Q: A tryptophan sits among the greasy side chains of the site on this target, a radical SAM domain protein from Nitrososphaeria, and a 75-residue minibinder lays its third helix against it.

Target: MQKILNDNHWFPAATIIIGWPDETPDDVQYTIDMMSDFREMNFRGLVAPLLYQDFSEKNSMHFGNLNEAQFTLFWKCWENNLRVINDIIPIILRNKTYGPPMKVFMYGILKAGTWAIMRYLRGLCKDLFNGRTPDEIIDKYARSRSISAPKIQTKKL

Starting binder: DDDLAFILSFLEKFIDNVDNLGISESSKEELKQGIDSLKKAREKSKKDGKPDGVIEQLLVFIFLIVQIILQSAQQ

Predicted structure:
């Protein structure tokens, strides 16, 4: 059960689906841009990128079928999750309820699990995109930023 | 690979046998179910040759850990 806290605590989780049948490149880019917004605002919530699954599995999305934009979105979600998890580690360490074995367990699982997923994604990127690294492909989908890009300029309209 | 199966089995024993974990019985049960889901996803991955389910269940398990941490921090 999700709870929204007035105390500016963490938002529990958001879910996005990647690779649904009517997905367009613009849909993917919009979501990539949203993840950039989450980074800029320091969004305090996890984002679960899930591949579309069909009962028949005929139309199901698989990691081997990701295109560069879809991979970029998946990667950006996990960059967000790594940031959020790093913010949670101090909460683990300050917790008075858990004994040291549970703290080690929680810390270890969060770090090892995140590392395993990111390692998998790096290998996937190499396999899918001609040996390139994530850094070599994700910049193509970054929202354009100009040093001269201002706040809203004086002429609106 | 076989290392994941060993790690999952170790985690089940850890949860069952360490008395001073400081988590509720319902949270222990959720963790055990998460581990079981990971084991099932791994077995399916071995048959399909596709890691999709393992990656997704690992994500779910990570989120469960975070949820347990945040719930305890509210107290």
């Amino acid at each position: 059960m999700q709870k929204i806290l007035n105390d500016n605590h963490w938002f529990p989780a958001a879910t996005i689906i990647i690779g649904w049948p009517d997905e367009t490149p613009d849909d993917v880019q919009y979501t990539i841009d949203m993840m950039s917004d989450f980074r800029e605002m320091n969004f305090r919530g996890l984002v679960a990128p899930l591949l579309y699954q069909d009962f028949s599995e005929k139309n199901s999305m698989h990691f081997g079928n990701l295109n560069e934009a879809q991979f970029t979105l998946f990667w950006k979600c996990w960059e967000n999750n790594l940031r959020v998890i790093n913010d949670i580690i101090p909460i683990i360490l300050r917790n008075k309820t858990y004994g040291p074995p549970m703290k080690v367990f929680m810390y270890g699982i969060l770090k090892a699990g995140t590392w395993a997923i990111m390692r998998y994604l790096r290998g996937l990127c190499k396999d899918l995109f001609n040996g390139r690294t994530p850094d070599e492909i994700i910049d193509k989908y970054a929202r354009s930023r100009s040093i001269s890009a201002p706040k809203i300029q004086t002429k609106k309209l | 690979d076989d290392d994941l199966a060993f790690i999952l089995s170790f985690l089940e024993k850890f949860i069952d046998n360490v008395d001073n974990l400081g988590i509720s019985e319902s949270s222990k049960e959720e963790l055990k179910q998460g581990i079981d889901s990971l084991k099932k996803a791994r077995e399916k991955s071995k048959k399909d040759g596709k890691p999709d389910g393992v990656i997704e269940q690992l994500l779910v398990f990570i989120f469960l850990i975070v949820q347990i941490i945040l719930q305890s921090a509210q107290q």

What is the evidence?

A: All structures and effects here are predictions, and none rests on a binding measurement.

Q: What do binder Val18 to Tyr and Ile65 to Trp do together?

A: The variant ranks worse. In the third helix, Trp65 trades isoleucine's contacts with target Met106 and Leu110 for Ile109, while Tyr18, in the first, finds no steady partner. The binder shifts, suggesting too much bulk.

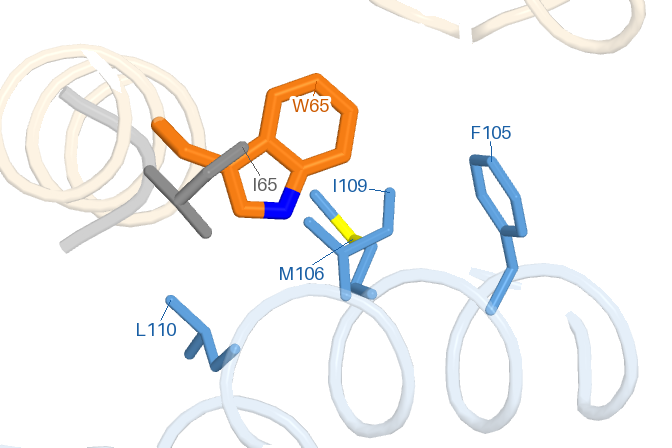
Binder Ile65 to Trp near target Met106, Ile109 and Leu110, with the old side chain gray, the new orange and the target blue. Dashes in these pictures mark polar contacts in a single prediction; the text follows the consensus of the predictions, so the two can differ.

Q: Asp52 to Tyr with Phe63 to Ile, both in the third helix?

A: The pair is predicted to be deleterious, and the binder cannot be placed reliably. Asp52 hydrogen-bonded to target His62 and the backbone of target Phe63. The binder's own Phe63 lay against target Ala13, Leu46, Val47, Ala48 and Asn81. Either loss could matter.

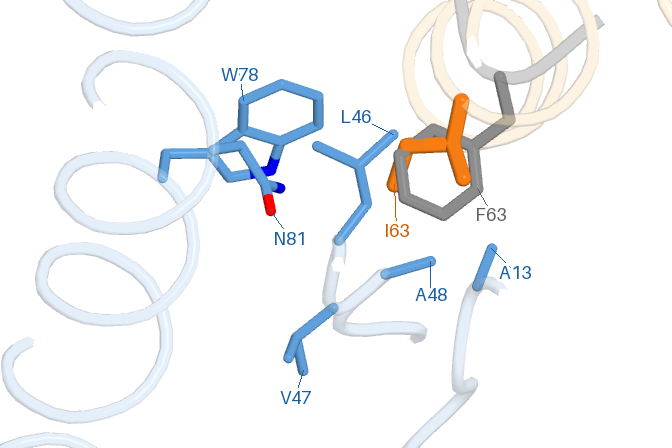
Binder Phe63 to Ile near target Leu46, Val47, Ala48 and Asn81.

Q: Val66 to Ile and Ile69 to Phe, further along?

A: A weaker binder is expected. Ile66 gains target Ile85 and Leu110, but both positions lose target Ile88, and binder Phe63 loses target Val47 and Asn81. The larger side chains may crowd this hydrophobic patch.

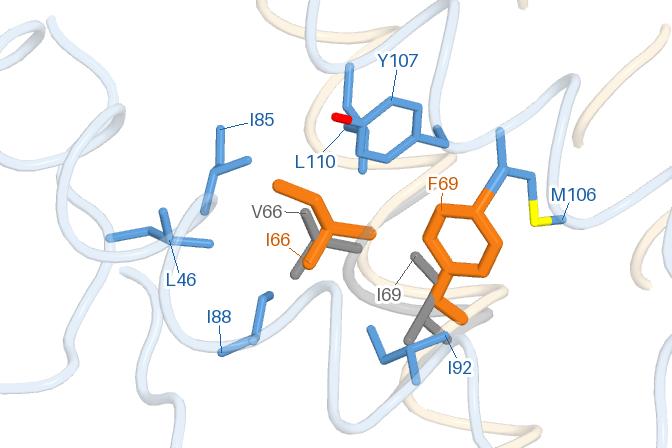
Binder Val66 to Ile and Ile69 to Phe near target Ile85, Ile88 and Ile92.

Q: Ile55 to Met with Ala73 to Ile?

A: This ranks worse. Met55 adds target Ile117 and Ile73 settles against target Ile91, but binder Phe63 again loses target Val47 and Asn81, which may outweigh the gains.

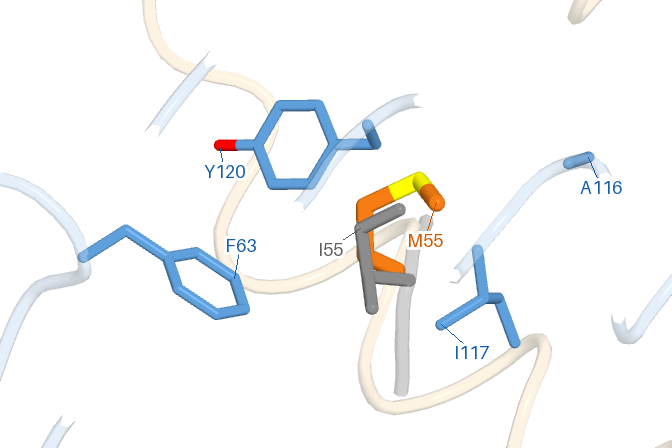
Binder Ile55 to Met near target Phe63, Ile117 and Tyr120.

Q: Lys44 to Gln in the second helix, with Lys50 to Leu in the following loop?

A: The variant ranks far worse, with no dependable binding geometry. The lysines only grazed target Glu57 and His62, so their contacts do not explain the drop.

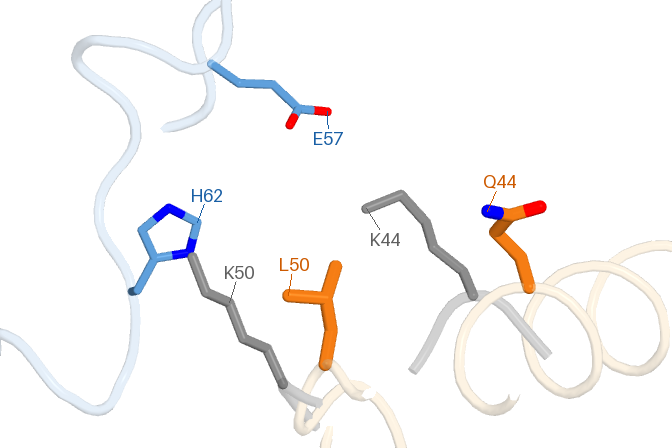
Binder Lys44 to Gln and Lys50 to Leu, overlaid on the earlier pose, with target Glu57 and His62.

Q: Leu59 to Met, in the third helix?

A: It is predicted to be beneficial and becomes the incumbent, the best design so far. Leucine touched target Ala48, Pro49 and Trp78; methionine keeps Trp78 and reaches Phe74 and Ile117 instead. Its flexible, unbranched chain probably fits better around the tryptophan.

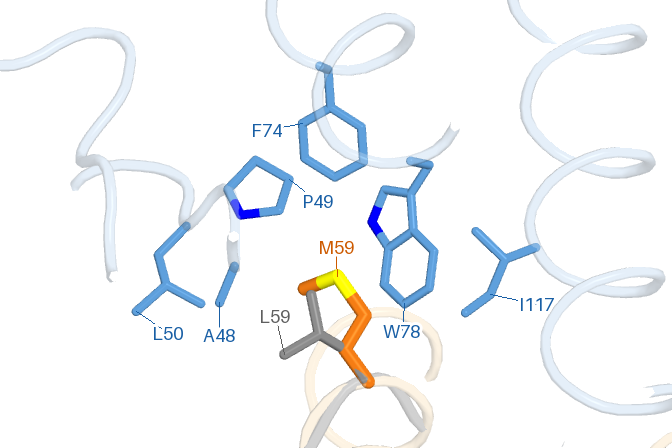
Binder Leu59 to Met near target Phe74, Trp78 and Ile117.

Q: Met59 to Phe, with Gln74 to Trp near the binder's end?

A: That ranks worse than the incumbent. Phe59 touches target Ala48 and Trp78 but loses Phe74 and Ile117, while Trp74 finds target Asp7. A rigid ring may suit position 59 less, though neither substitution is isolated.

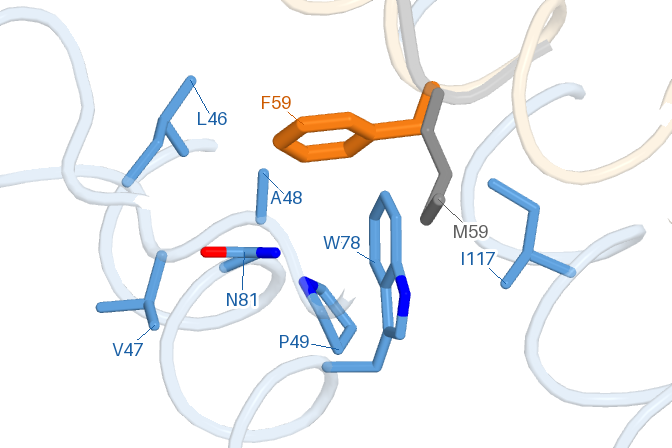
Binder Met59 to Phe near target Ala48, Trp78 and Ile117.

Q: Lys50 to Ala?

A: The prediction is neutral, so the incumbent stays. Neither side chain holds a steady target contact, suggesting that losing this charge does not alone explain the earlier double-lysine result.

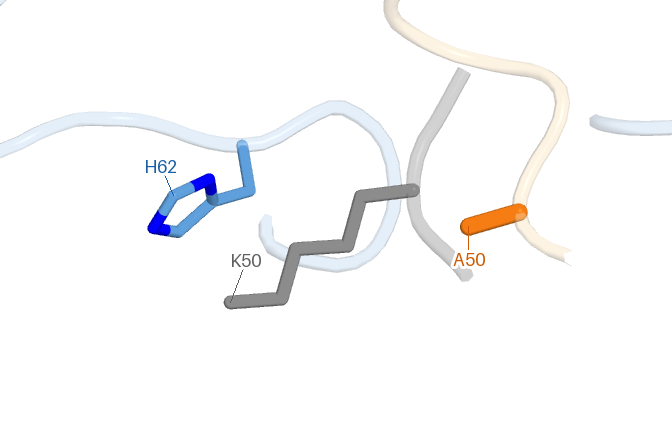
Binder Lys50 to Ala near target His62.

Q: Ile68 to Thr, late in the third helix?

A: It ranks about the same and is not kept. Isoleucine touched target Met106 and made a backbone hydrogen bond with target Tyr98; the smaller, polar threonine only brushes them. New contacts, including binder Lys13 with target Phe105, may compensate.

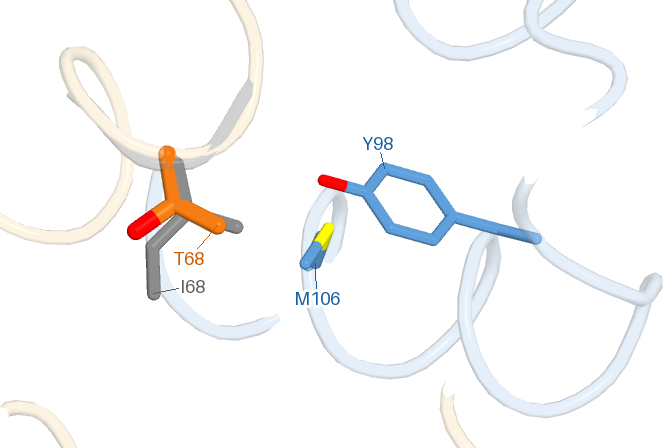
Binder Ile68 to Thr near target Tyr98 and Met106.

Q: Leu21 to Met in the first loop, with Pro51 to Phe at the start of the third helix?

A: Together they are predicted to be neutral, leaving the incumbent in place. Position 21 still meets target Met102 and position 51 target Tyr120, both with hydrophobic side chains.

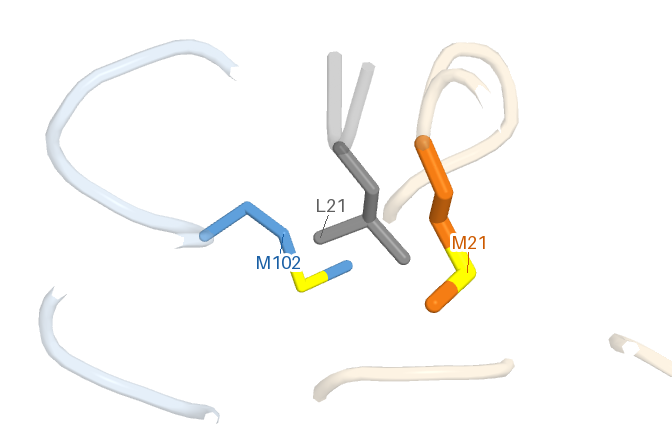
Binder Leu21 to Met beside target Met102.

Q: Pro51 to Met with Asp52 to Asn?

A: A stronger binder is expected, and both are carried forward. Met51 keeps target Tyr120, while Asn52 stays against target Phe63 and adds a hydrogen bond to the backbone of target Met61. That bond may help, though the substitutions cannot be separated. Binder Met59 meanwhile swaps target Phe74 for Ala48.

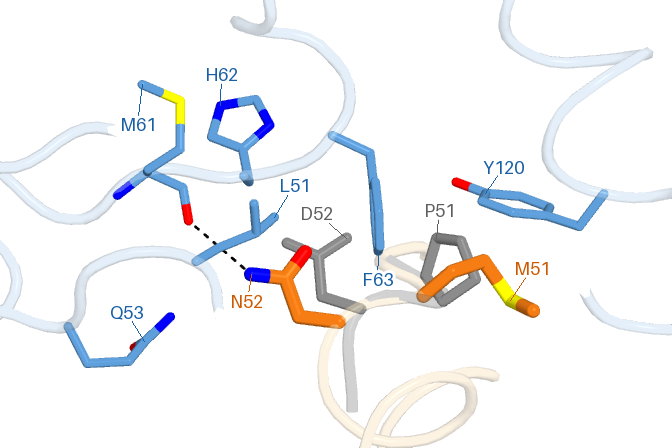
Binder Pro51 to Met and Asp52 to Asn near target Met61, Phe63 and Tyr120.

Q: Asn52 to Glu with Ile62 to Leu?

A: This ranks better and becomes the incumbent. Glu52 moves the hydrogen bond to the backbone of target Phe63 and also touches target His62. Leu62 keeps target Trp78 and Gly113, exchanging Thr114 for Ile109 and Leu110. More hydrophobic neighbours plausibly suit it, but either substitution could be responsible.

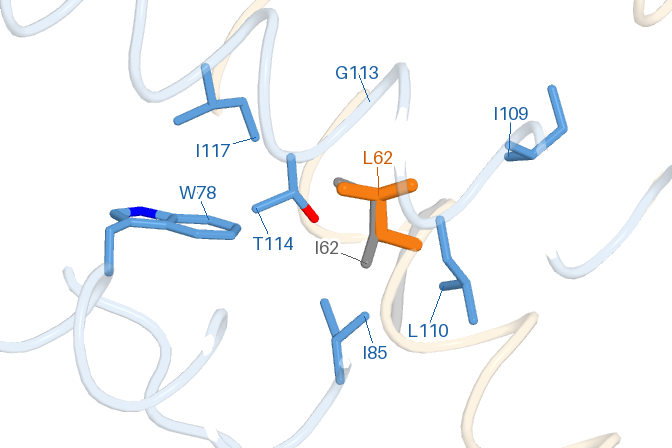
Binder Ile62 to Leu near target Trp78, Ile109, Leu110 and Gly113.

Q: Met51 to Trp?

A: The substitution is predicted to be deleterious. In the incumbent, methionine touches both target Phe63 and Tyr120; tryptophan keeps only Tyr120, and binder Glu56 loses target Leu50. The rigid ring seems less able to span the two aromatics.

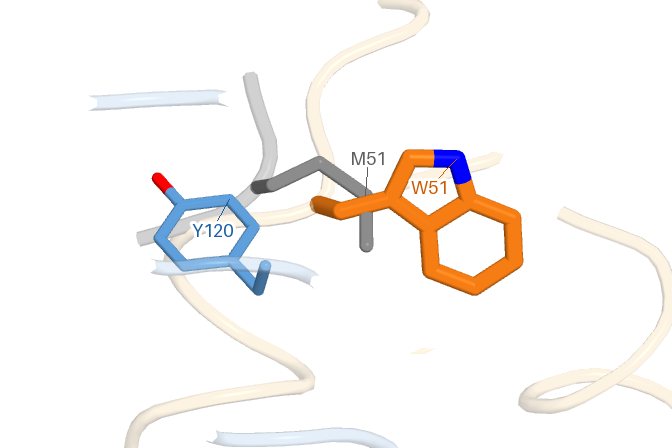
Binder Met51 to Trp beside target Tyr120, with the old binder overlaid on the new pose.

Q: Gly22 to Asp, in the first loop?

A: It ranks better and is carried forward. Glycine skimmed target Thr97 and Tyr98, and aspartate merely adds a faint touch of Gly99, which explains little. Further off, binder Leu4 gains target Ala116 and Tyr120, so the effect may be indirect.

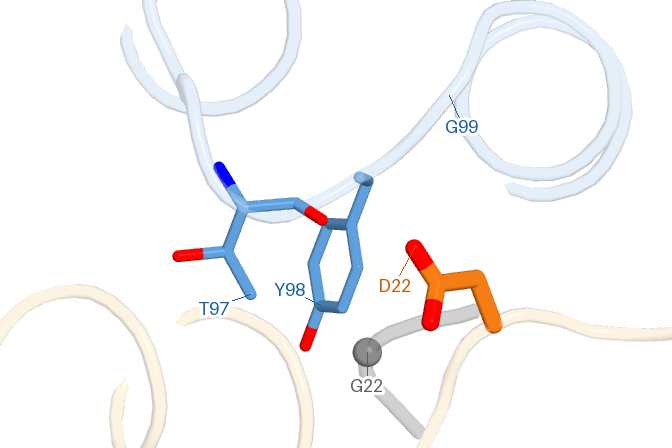
Binder Gly22 to Asp near target Thr97, Tyr98 and Gly99, with the old binder overlaid on the new pose.

Q: Gln71 to Asn, near the end of the third helix?

A: The ranking is essentially unchanged, and the incumbent stands. Neither amide engages the target steadily.

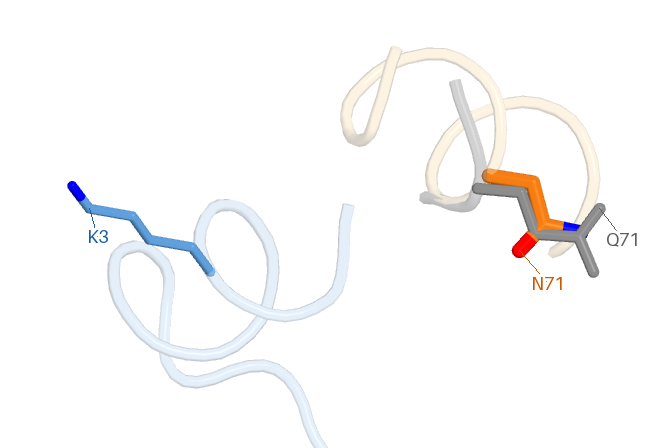
Binder Gln71 to Asn, shown with target Lys3.

Q: Met51 to Asp?

A: The expectation is a weaker binder. Aspartate keeps target Tyr120 but loses target Phe63, and binder Leu4 loses target Ala116 and Tyr120. A short, charged side chain probably suits these rings poorly.

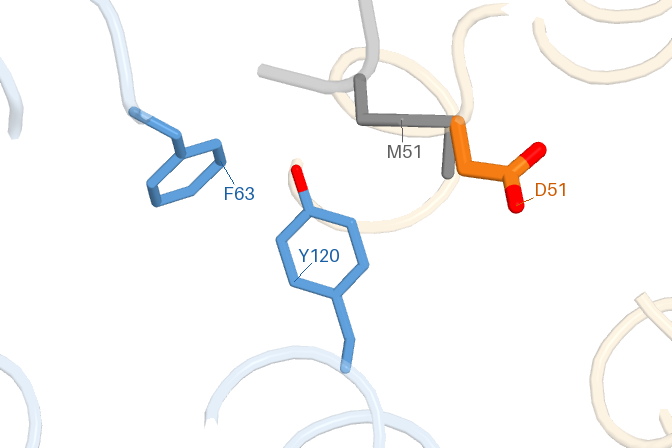
Binder Met51 to Asp near target Phe63 and Tyr120.

Q: Which design is best overall?

A: The incumbent carrying Asp22, Met51, Glu52, Met59 and Leu62. It ranks far better than the start, and its interface is predicted with confidence.

Its sequence: DDDLAFILSFLEKFIDNVDNLDISESSKEELKQGIDSLKKAREKSKKDGKMEGVIEQLMVFLFLIVQIILQSAQQ

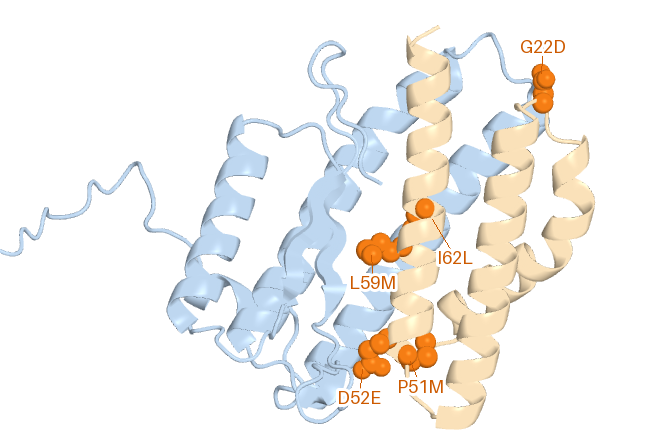
The final complex, with the target pale blue, the binder pale orange and the substituted side chains as orange spheres.

Q: What does this target want from a binder?

A: The predictions favor a closely fitted hydrophobic helix. Binder Met59 and Leu62 meet target Trp78, and binder Phe63 covers the target strand from Leu46 to Ala48. Aliphatic binder residues Ile65, Val66 and Ile69 share target Ile88, Ile92, Met106 and Leu110.

At the helix's start, flexible Met51 and Ile55 lie against target Phe63 and Tyr120, and polar Glu52 bonds to the target backbone. From the first helix, Phe10, Leu11 and Phe14 cover target Phe105 and Ile109, while Asp3 forms a salt bridge with target Arg119. Aspartate is preferred to glycine at binder position 22, for unclear reasons.

The predictions disfavor tryptophan or aspartate at binder position 51, and replacing Lys44 and Lys50 together with Gln and Leu. They also caution against aromatics at 59, 65 and 69 and against disturbing binder Phe63, although that evidence comes only from paired substitutions.